# A Basic Helix and Its Acidic Partner: Recognition of an Arabidopsis-Family Coiled-Coil Protein

An arginine dominates this site. It sits midway along a target helix rich in positive charge, with a second arginine a turn before it, lysines after it, and a leucine and a phenylalanine exposed among them. A binder must answer the charge and still cover the greasy patches between.

The target is the MATH domain and coiled-coil domain-containing protein At2g42465, from Camelineae; the sequence shown may be only one domain of it. The binder is a minibinder of 82 residues. Every structure and every binding outcome described here was computed, and none was tested in the laboratory.

Target sequence: MGNHMETQSKNVVHDFIVDPSQEKLMHWIFQHHPETAVKFKLQNQQLRTTYMNILLGIINTLYYKPLHDLSESQLSKASKDLSDLTQVGFNLQWLRLKLRKVCFDRKNHRVSEVRIGELEKQVKKLEVMMSDVKAGLEKEKAKLKNP

Starting binder sequence: GLDEIIDMLFEIMHYAKKAGSEDGKRIVALVERFKNNPQGEDDAELKARAKETLRKAVAILEKMDDEESRENAAEARRILAQ

Predicted structure:
């Protein structure tokens, strides 16, 4: 009873046919962003699945990759795919906001990495200078004890 | 455009968090509230809300009266004038 085709290869979530591994993410999208597909009117199930898989791909890029693993090309692709999905009827303002946040966070992470490297170099220089000054001080002190 | 306005809001929030002042905290709250978009918002509505949020942030920045606040306010006004 109901254990044959649905449970083995495909799930239907909000009239989208998706891989079972995507079921939880699909429910999350529609629970938190119920507006997402309200104006999406395509009837062809193959096209519906293709577009939804693109959307799920954007979410994987933006929510599940650490910033250091994100490339410019991945973010550019996400931006283009987001635009295409919006054109075909998806309401994805929530995902646009996330894309801008991820782009901003990635930029700042890279700036911080550069700044850390600069500070580490400066610390090394100061440590060498400190060592030289201490050696000079000890040398001068020794003169006072051995006239 | 819309992306430029959103990017400026995140830049201003980043500065405001670093400043740590009461004015800075008000800016952070504005931008955090902006991030929680209403159900069914379209592009025009998002743009209008983003612009209004940016105008409010600029008004606070102008009261802070330091050089970085003035620079951020000037850039934000340039974006709003487009």
């Amino acid at each position: 009873m109901g254990n044959h085709m649905e449970t083995q290869s495909k799930n239907v979530v909000h009239d989208f046919i998706v891989d079972p591994s995507q079921e939880k993410l699909m429910h999350w999208i529609f629970q938190h962003h119920p507006e997402t597909a309200v104006k999406f009117k395509l009837q062809n199930q193959q096209l519906r699945t293709t577009y939804m898989n693109i959307l799920l791909g954007i979410i994987n890029t933006l929510y599940y990759k650490p910033l250091h693993d994100l490339s410019e090309s991945q973010l550019s692709k996400a931006s283009k795919d987001l635009s295409d999905l919006t054109q075909v009827g998806f309401n994805l303002q929530w995902l646009r906001l996330k894309l801008r946040k991820v782009c901003f966070d990635r930029k700042n992470h890279r700036v911080s990495e550069v700044r850390i490297g600069e500070l580490e170099k400066q610390v090394k220089k100061l440590e060498v200078m400190m060592s030289d000054v201490k050696a000079g001080l000890e040398k001068e002190k020794a003169k006072l004890k051995n006239p | 455009g819309l992306d430029e306005i959103i990017d400026m809001l995140f830049e201003i929030m980043h500065y405001a968090k670093k400043a740590g002042s009461e004015d800075g905290k008000r800016i952070v709250a504005l931008v955090e509230r902006f991030k929680n978009n209403p159900q069914g918002e379209d592009d025009a509505e998002l743009k209008a809300r983003a612009k209004e949020t940016l105008r409010k942030a600029v008004a606070i920045l102008e009261k802070m009266d330091d050089e970085e606040s003035r620079e951020n306010a000037a850039e934000a006004r340039r974006i709003l004038a487009q």

The central arginine is the target's Arg100, and its neighbours are Arg96, Leu97, Lys101, Phe104 and Lys107. In the starting model, helix 1 of the binder lay along them. Asp3 and Asp7 formed salt bridges with the arginines, Glu11 paired with Lys107, and Leu2, Ile6, Phe10 and His14 supplied nonpolar or aromatic contact. Helix 2, helix 3 and the loop between them covered the target's Leu97, Gln93 and nearby loop residues.

## The loop between helices 2 and 3

The first design carried Gly40→Glu, in the binder's loop, and its predicted binding was essentially unchanged. Gly40 had made only slight contact with the target's Glu35 and Asn91, whereas Glu40 rested against Glu35. Two acids side by side are a poor match, which may have offset the added contact. The mutation was not carried forward.

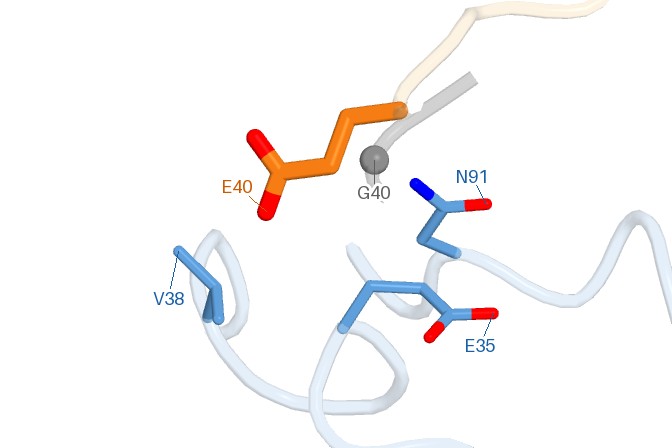
Close-up of Gly40→Glu, with the old side chain gray, the new one orange, and the target's Glu35, Val38 and Asn91 blue. Dashes in these pictures mark polar contacts in a single prediction; the text follows the consensus of the predictions, so the two can differ.

Next came Gln39→Glu, one position earlier in the loop, and it was predicted to be tolerated, with no real gain or loss. Gln39 had lain against the target's Pro34, and Glu39 kept only a trace of that contact. This edge of the interface probably contributes little. The starting design remained the running best.

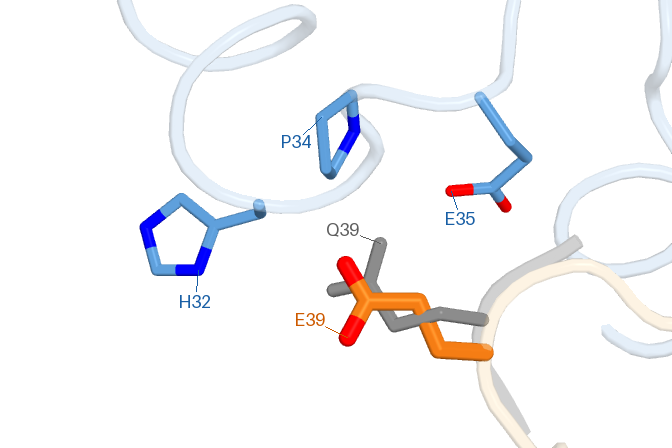
Close-up of Gln39→Glu, with the target's His32, Pro34 and Glu35.

## The first turns of helix 1

Asp3→Trp, near the start of helix 1, was predicted to be severely damaging. Asp3 had formed salt bridges with Arg96 and Arg100, and the tryptophan variant gave no reliable model of the complex. Tryptophan has no negative charge to offer two arginines, a likely reason for the loss. Asp3 was kept.

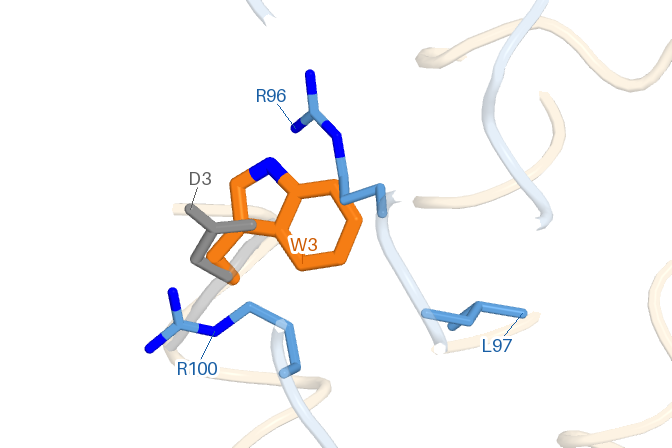
Close-up of Asp3→Trp laid onto the earlier design's pose, with the target's Arg96, Leu97 and Arg100.

Another design combined Leu2→Tyr with Asp7→Thr, both on helix 1, and was expected to be a far weaker binder than the running best. Leu2 had covered Arg96 and Asp7 had paired with Arg100; with both replaced, no dependable pose emerged. Threonine cannot replace the acid's charge, but the two mutations came together, so the blame cannot be divided. Neither was adopted.

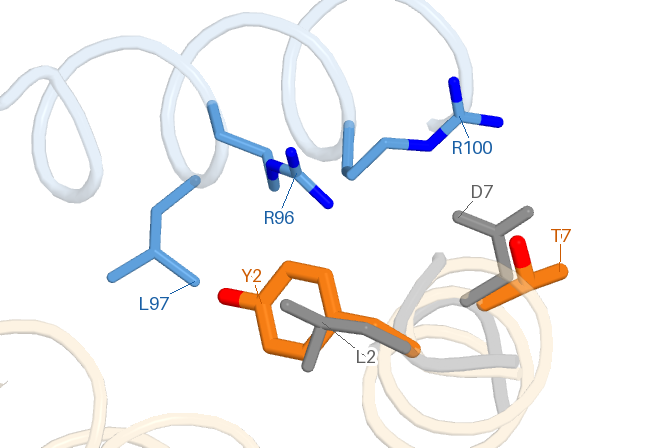
Close-up of Leu2→Tyr and Asp7→Thr laid onto the earlier design's pose, with the target's Arg96, Leu97 and Arg100.

## From the loop into helix 3

Asn37→Glu, at the start of the loop, reduced predicted binding. Asn37 had lain against the target's Leu97; Glu37 held no lasting contact, and the salt bridge between Asp3 and Arg100 also disappeared from the model. A charged side chain is probably a poor partner for leucine. Asn37 stayed.

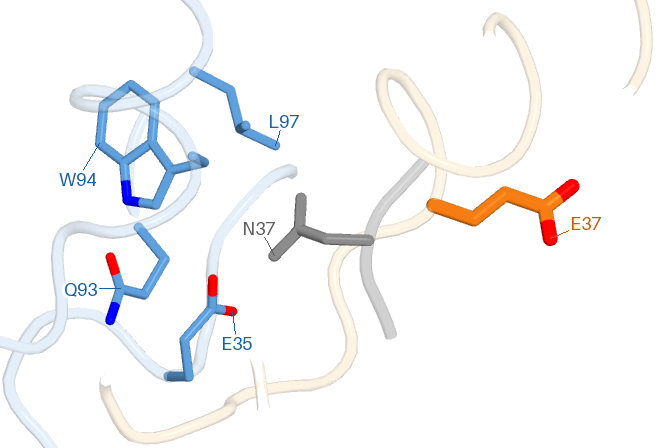
Close-up of Asn37→Glu, with the target's Glu35, Gln93, Trp94 and Leu97.

With Asp43→Glu, at the beginning of helix 3, the design was much less likely to bind, by the model. Asp43 had hydrogen-bonded to the target's Gln93, and the variant's placement could not be trusted. Glutamate keeps the charge but is longer, so size may have mattered here. The starting design was still the running best.

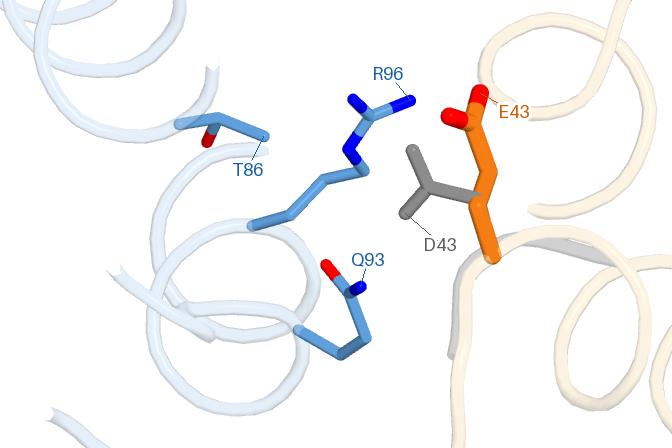
Close-up of Asp43→Glu laid onto the earlier design's pose, with the target's Thr86, Gln93 and Arg96.

## The middle of helix 1 and its neighbour, helix 2

Glu11→Ile, midway along helix 1, made the predicted interaction much weaker. Glu11 had touched Phe104 while forming a salt bridge with Lys107. Isoleucine could in principle suit the phenylalanine, but it leaves the lysine without a charged partner, and no convincing complex was modelled. Glu11 was retained.

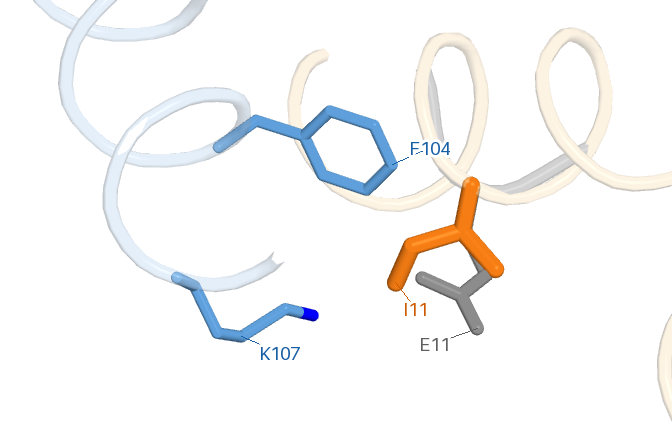
Close-up of Glu11→Ile laid onto the earlier design's pose, with the target's Phe104 and Lys107.

Lys35→Val, on helix 2, greatly improved predicted binding. Lys35 had only grazed Leu97 and Lys101; Val35 still grazed Leu97 but left Lys101 alone. Removing a positive charge from a strongly basic surface is a plausible benefit, though the contacts do not account for so large a gain, especially as Asp3 lost its salt bridge with Arg100. Val35 was carried forward in the new running best.

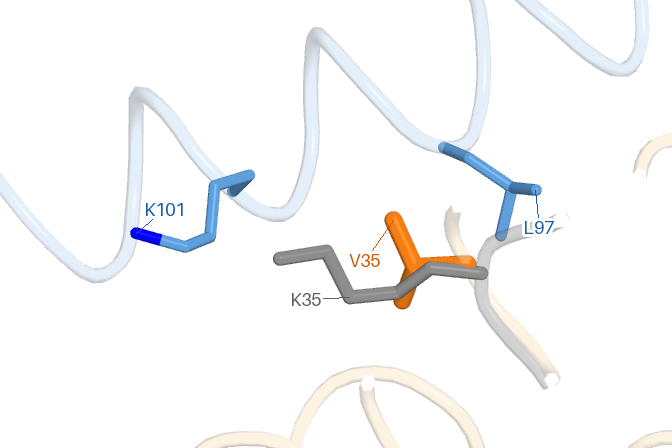
Close-up of Lys35→Val, with the target's Leu97 and Lys101.

## Helix 1 revisited

On the Val35 background, Leu2→Tyr alone was predicted to be highly damaging. Tyr2 exchanged leucine's nonpolar contact with Arg96 for a hydrogen bond to the same residue. Elsewhere, Asp3 lost its salt bridge with Arg96 and the backbone of Glu41 lost its hydrogen bond to Asn91, while Met13 and Pro38 gained contacts with Lys101 and His33. The bulkier, more polar tyrosine may have disturbed its surroundings. Leu2 was kept.

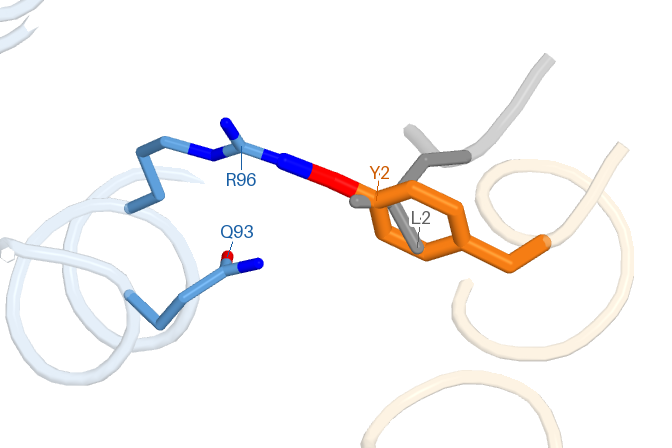
Close-up of Leu2→Tyr, with the target's Gln93 and Arg96.

Glu11→Ile then returned together with Phe34→Ala, which lies on helix 2, and the pair was expected to be a much weaker binder. Glu11 had again served Phe104 and Lys107, and Phe34 had covered Leu97; the new model fixed no reliable position for either replacement. Losing the acid's charge would fit the earlier isoleucine result, but the share due to Phe34 cannot be separated. Neither mutation was kept.

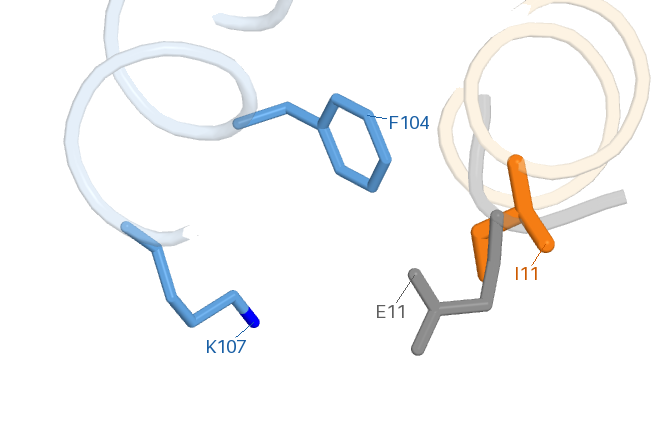
Close-up of Glu11→Ile from the paired design, with the target's Phe104 and Lys107.

Phe10→Leu, on the face of helix 1 that meets the target, was predicted to be advantageous, a plain improvement. Leu10 touched the same residues as Phe10 had, namely Arg100, Lys101 and Phe104, and Pro38 now also reached Trp94. The smaller side chain may have let the surfaces settle together better, but its own contacts do not show why. Leu10 joined Val35 in the running best.

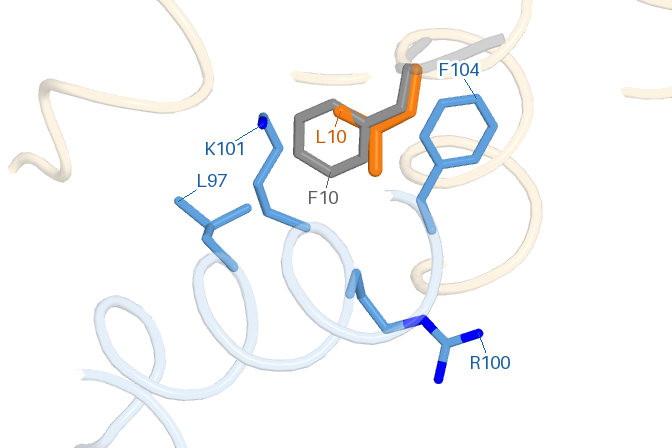
Close-up of Phe10→Leu, with the target's Leu97, Arg100, Lys101 and Phe104.

## Positions that shape the binder

Ala44→Pro, in the first turn of helix 3, sharply reduced predicted binding. Neither residue held a steady contact with the target, so the effect was indirect. Leu2 lost Arg96, Glu11 lost its salt bridge with Lys107, and Asp43 lost one with Arg96, despite a regained pairing of Asp3 with Arg100. Proline is a rigid residue and may have shifted the binder's backbone. Ala44 remained for the time being.

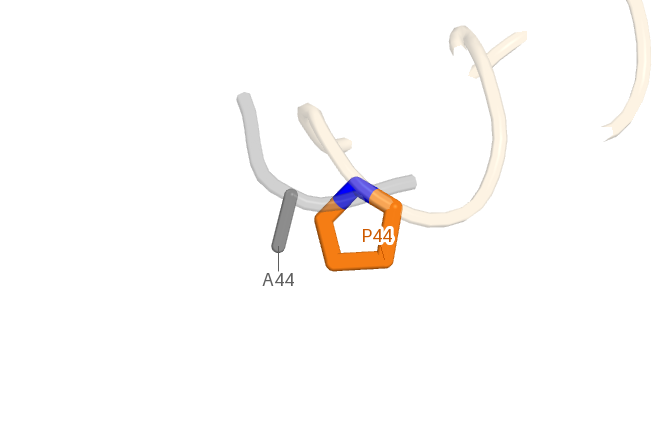
Close-up of Ala44→Pro, where no target residue is close enough to be drawn.

Leu9→Ala, on helix 1, left the modelled interaction weaker, though not drastically so. Position 9 had no steady target contact before or after. The Glu41 backbone lost its hydrogen bond to Asn91, while Asp3 gained a salt bridge with Arg100. Leucine's bulk probably helps hold the binder itself together, which alanine would do less well. Leu9 was kept.

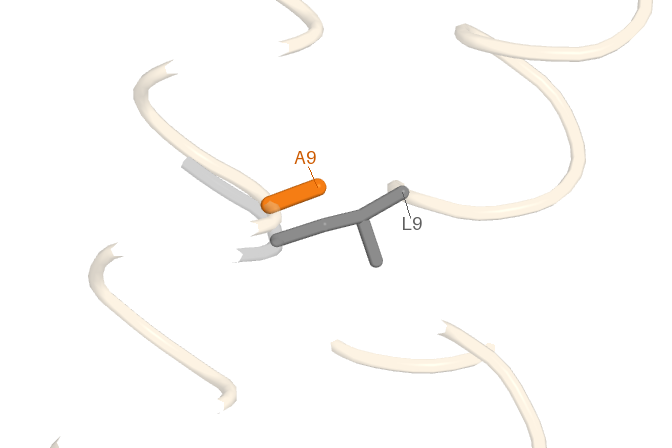
Close-up of Leu9→Ala, where no target residue is close enough to be drawn.

## The ends of the interface

A design with Leu2→Phe and Gly40→Asn was much less likely to bind, by the model. Leu2 had covered Arg96 and Gly40 had only brushed Glu35 and Asn91; with both changed, the complex could not be modelled with confidence. Phenylalanine is bulkier than leucine, which may have hurt, but the pairing leaves each mutation's effect uncertain. Both were dropped.

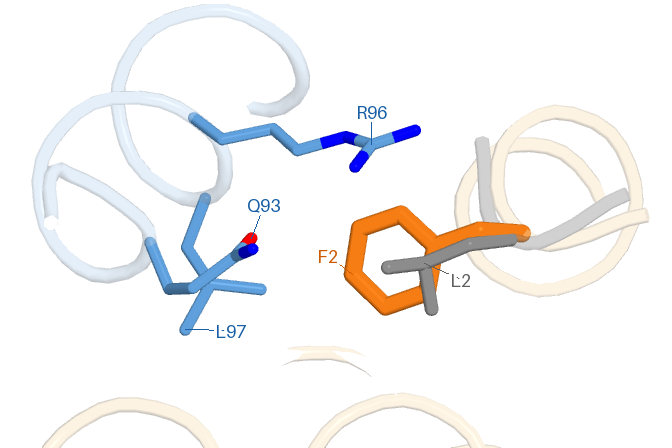
Close-up of Leu2→Phe laid onto the earlier design's pose, with the target's Gln93, Arg96 and Leu97.

Pro38→Glu, in the loop, was predicted to be very damaging. Pro38 had rested on the target's Trp94, and the glutamate variant yielded no pose worth trusting. A charged side chain is a poor substitute for a nonpolar one against an aromatic ring. Pro38 stayed in the running best.

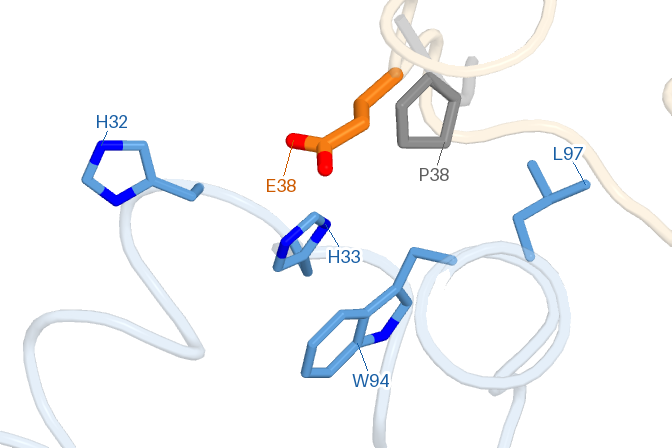
Close-up of Pro38→Glu, with the target's His32, His33, Trp94 and Leu97.

Asp3→Asn made the predicted interaction far weaker. The two side chains are nearly the same size, and Asn3 still lay against Arg100, but the salt bridge with Arg96 was gone. So were Leu2's contact with Arg96, Glu11's salt bridge with Lys107 and the Glu41 backbone's hydrogen bond to Asn91. The missing negative charge is the likeliest cause. Asp3 was retained.

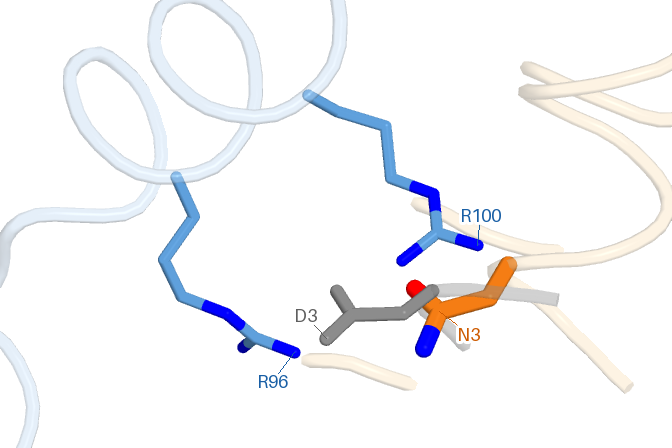
Close-up of Asp3→Asn, with the target's Arg96 and Arg100.

With Leu2→Trp, predicted binding again fell steeply. Trp2 still covered Arg96, so contact with that arginine was not enough, and the hydrogen bond from Glu41's backbone to Asn91 was lost. Tryptophan's much greater size may be hard to fit here. Leu2 was not replaced.

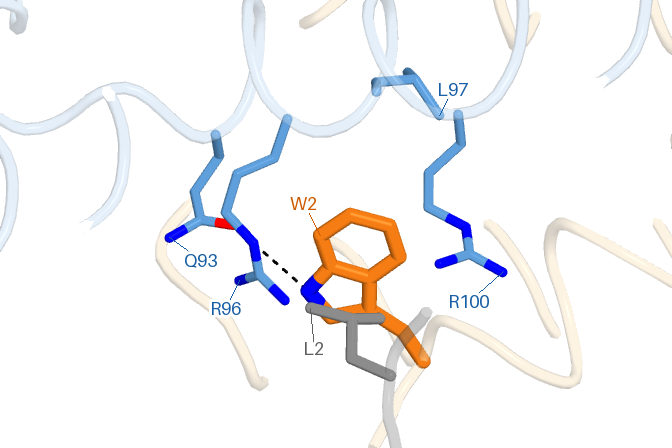
Close-up of Leu2→Trp, with the target's Gln93, Arg96, Leu97 and Arg100.

## The start of helix 3 and the centre of helix 1

Asp43→Glu and Ala44→Pro were then made together, and the pair was expected to be a stronger binder, by a plain margin. Asp43 had hydrogen-bonded to Gln93 and formed a salt bridge with Arg96; Glu43 kept only the salt bridge, and Pro44 still held no steady contact. Proline alone had been damaging on this same background, so glutamate appears to compensate for it, although the contacts do not explain how. Both mutations were carried forward with Val35 and Leu10.

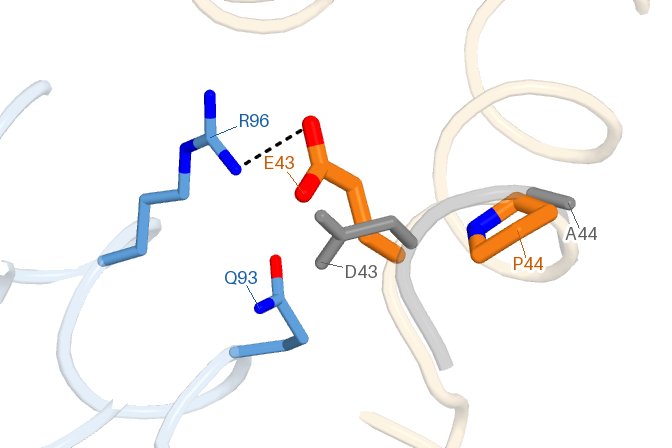
Close-up of Asp43→Glu and Ala44→Pro, with the target's Gln93 and Arg96.

Leu10→Ile was predicted to be severely damaging. Leu10 had covered Arg100, Lys101 and Phe104, and the isoleucine variant lost any dependable pose. Leucine and isoleucine match in size and polarity, so the difference presumably lies in their shape. Leu10 was kept.

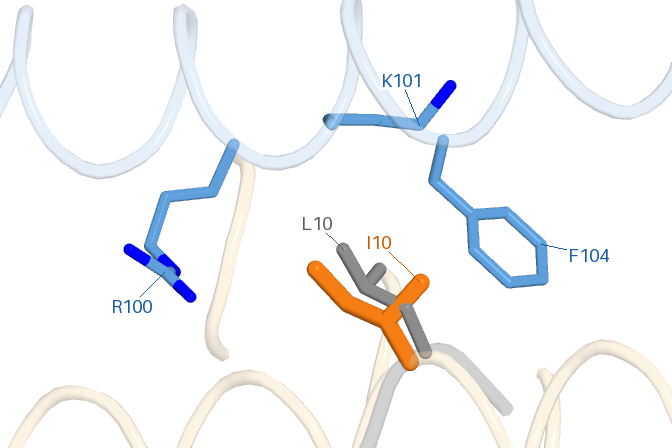
Close-up of Leu10→Ile, with the target's Arg100, Lys101 and Phe104.

## The final complex

The overall best design was the one carrying Lys35→Val, Phe10→Leu, Asp43→Glu and Ala44→Pro. Its predicted binding was far better than that of the starting design, and its modelled interface was confident.

Final binder sequence: GLDEIIDMLLEIMHYAKKAGSEDGKRIVALVERFVNNPQGEDEPELKARAKETLRKAVAILEKMDDEESRENAAEARRILAQ

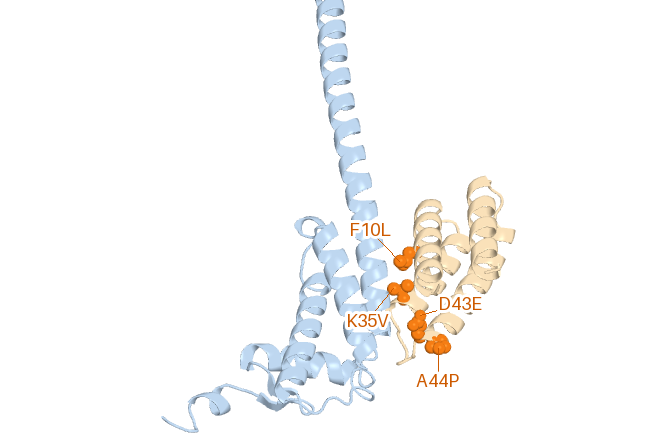
The whole final complex, with the target pale blue, the binder pale orange, and the side chains that differ from the start shown as orange spheres.

## What this target wants from a binder

The predictions favor a helix that sets acids against the target's basic residues and compact nonpolar side chains between them. Position 3 needs aspartate: tryptophan and the uncharged look-alike asparagine both failed badly. Position 11 needs glutamate for Lys107, since isoleucine was damaging alone and again in a pair. Asp7 pairs with Arg100 and is worth keeping, though it was only tested alongside another mutation.

Position 2 favors leucine over Arg96. Tyrosine and tryptophan each failed alone, and phenylalanine failed in a pair. Position 10 favors leucine, tolerates phenylalanine less well and rejects isoleucine, so shape matters there as well as greasiness. Leu9 deserves its bulk even without touching the target, and Phe34 covers Leu97, although its own importance was never isolated.

On helix 2, valine is much preferred to lysine at position 35, in keeping with a surface already crowded with positive charge. That does not make every added acid useful. Glutamate was neutral at positions 39 and 40, harmful at 37, where asparagine meets Leu97, and very harmful at 38, where proline meets Trp94.

Positions 43 and 44 are best treated as a unit. Glutamate alone failed on the starting background and proline alone failed on a later one, yet together they were favorable. A mutation rejected once may therefore merit another trial when its neighbour changes.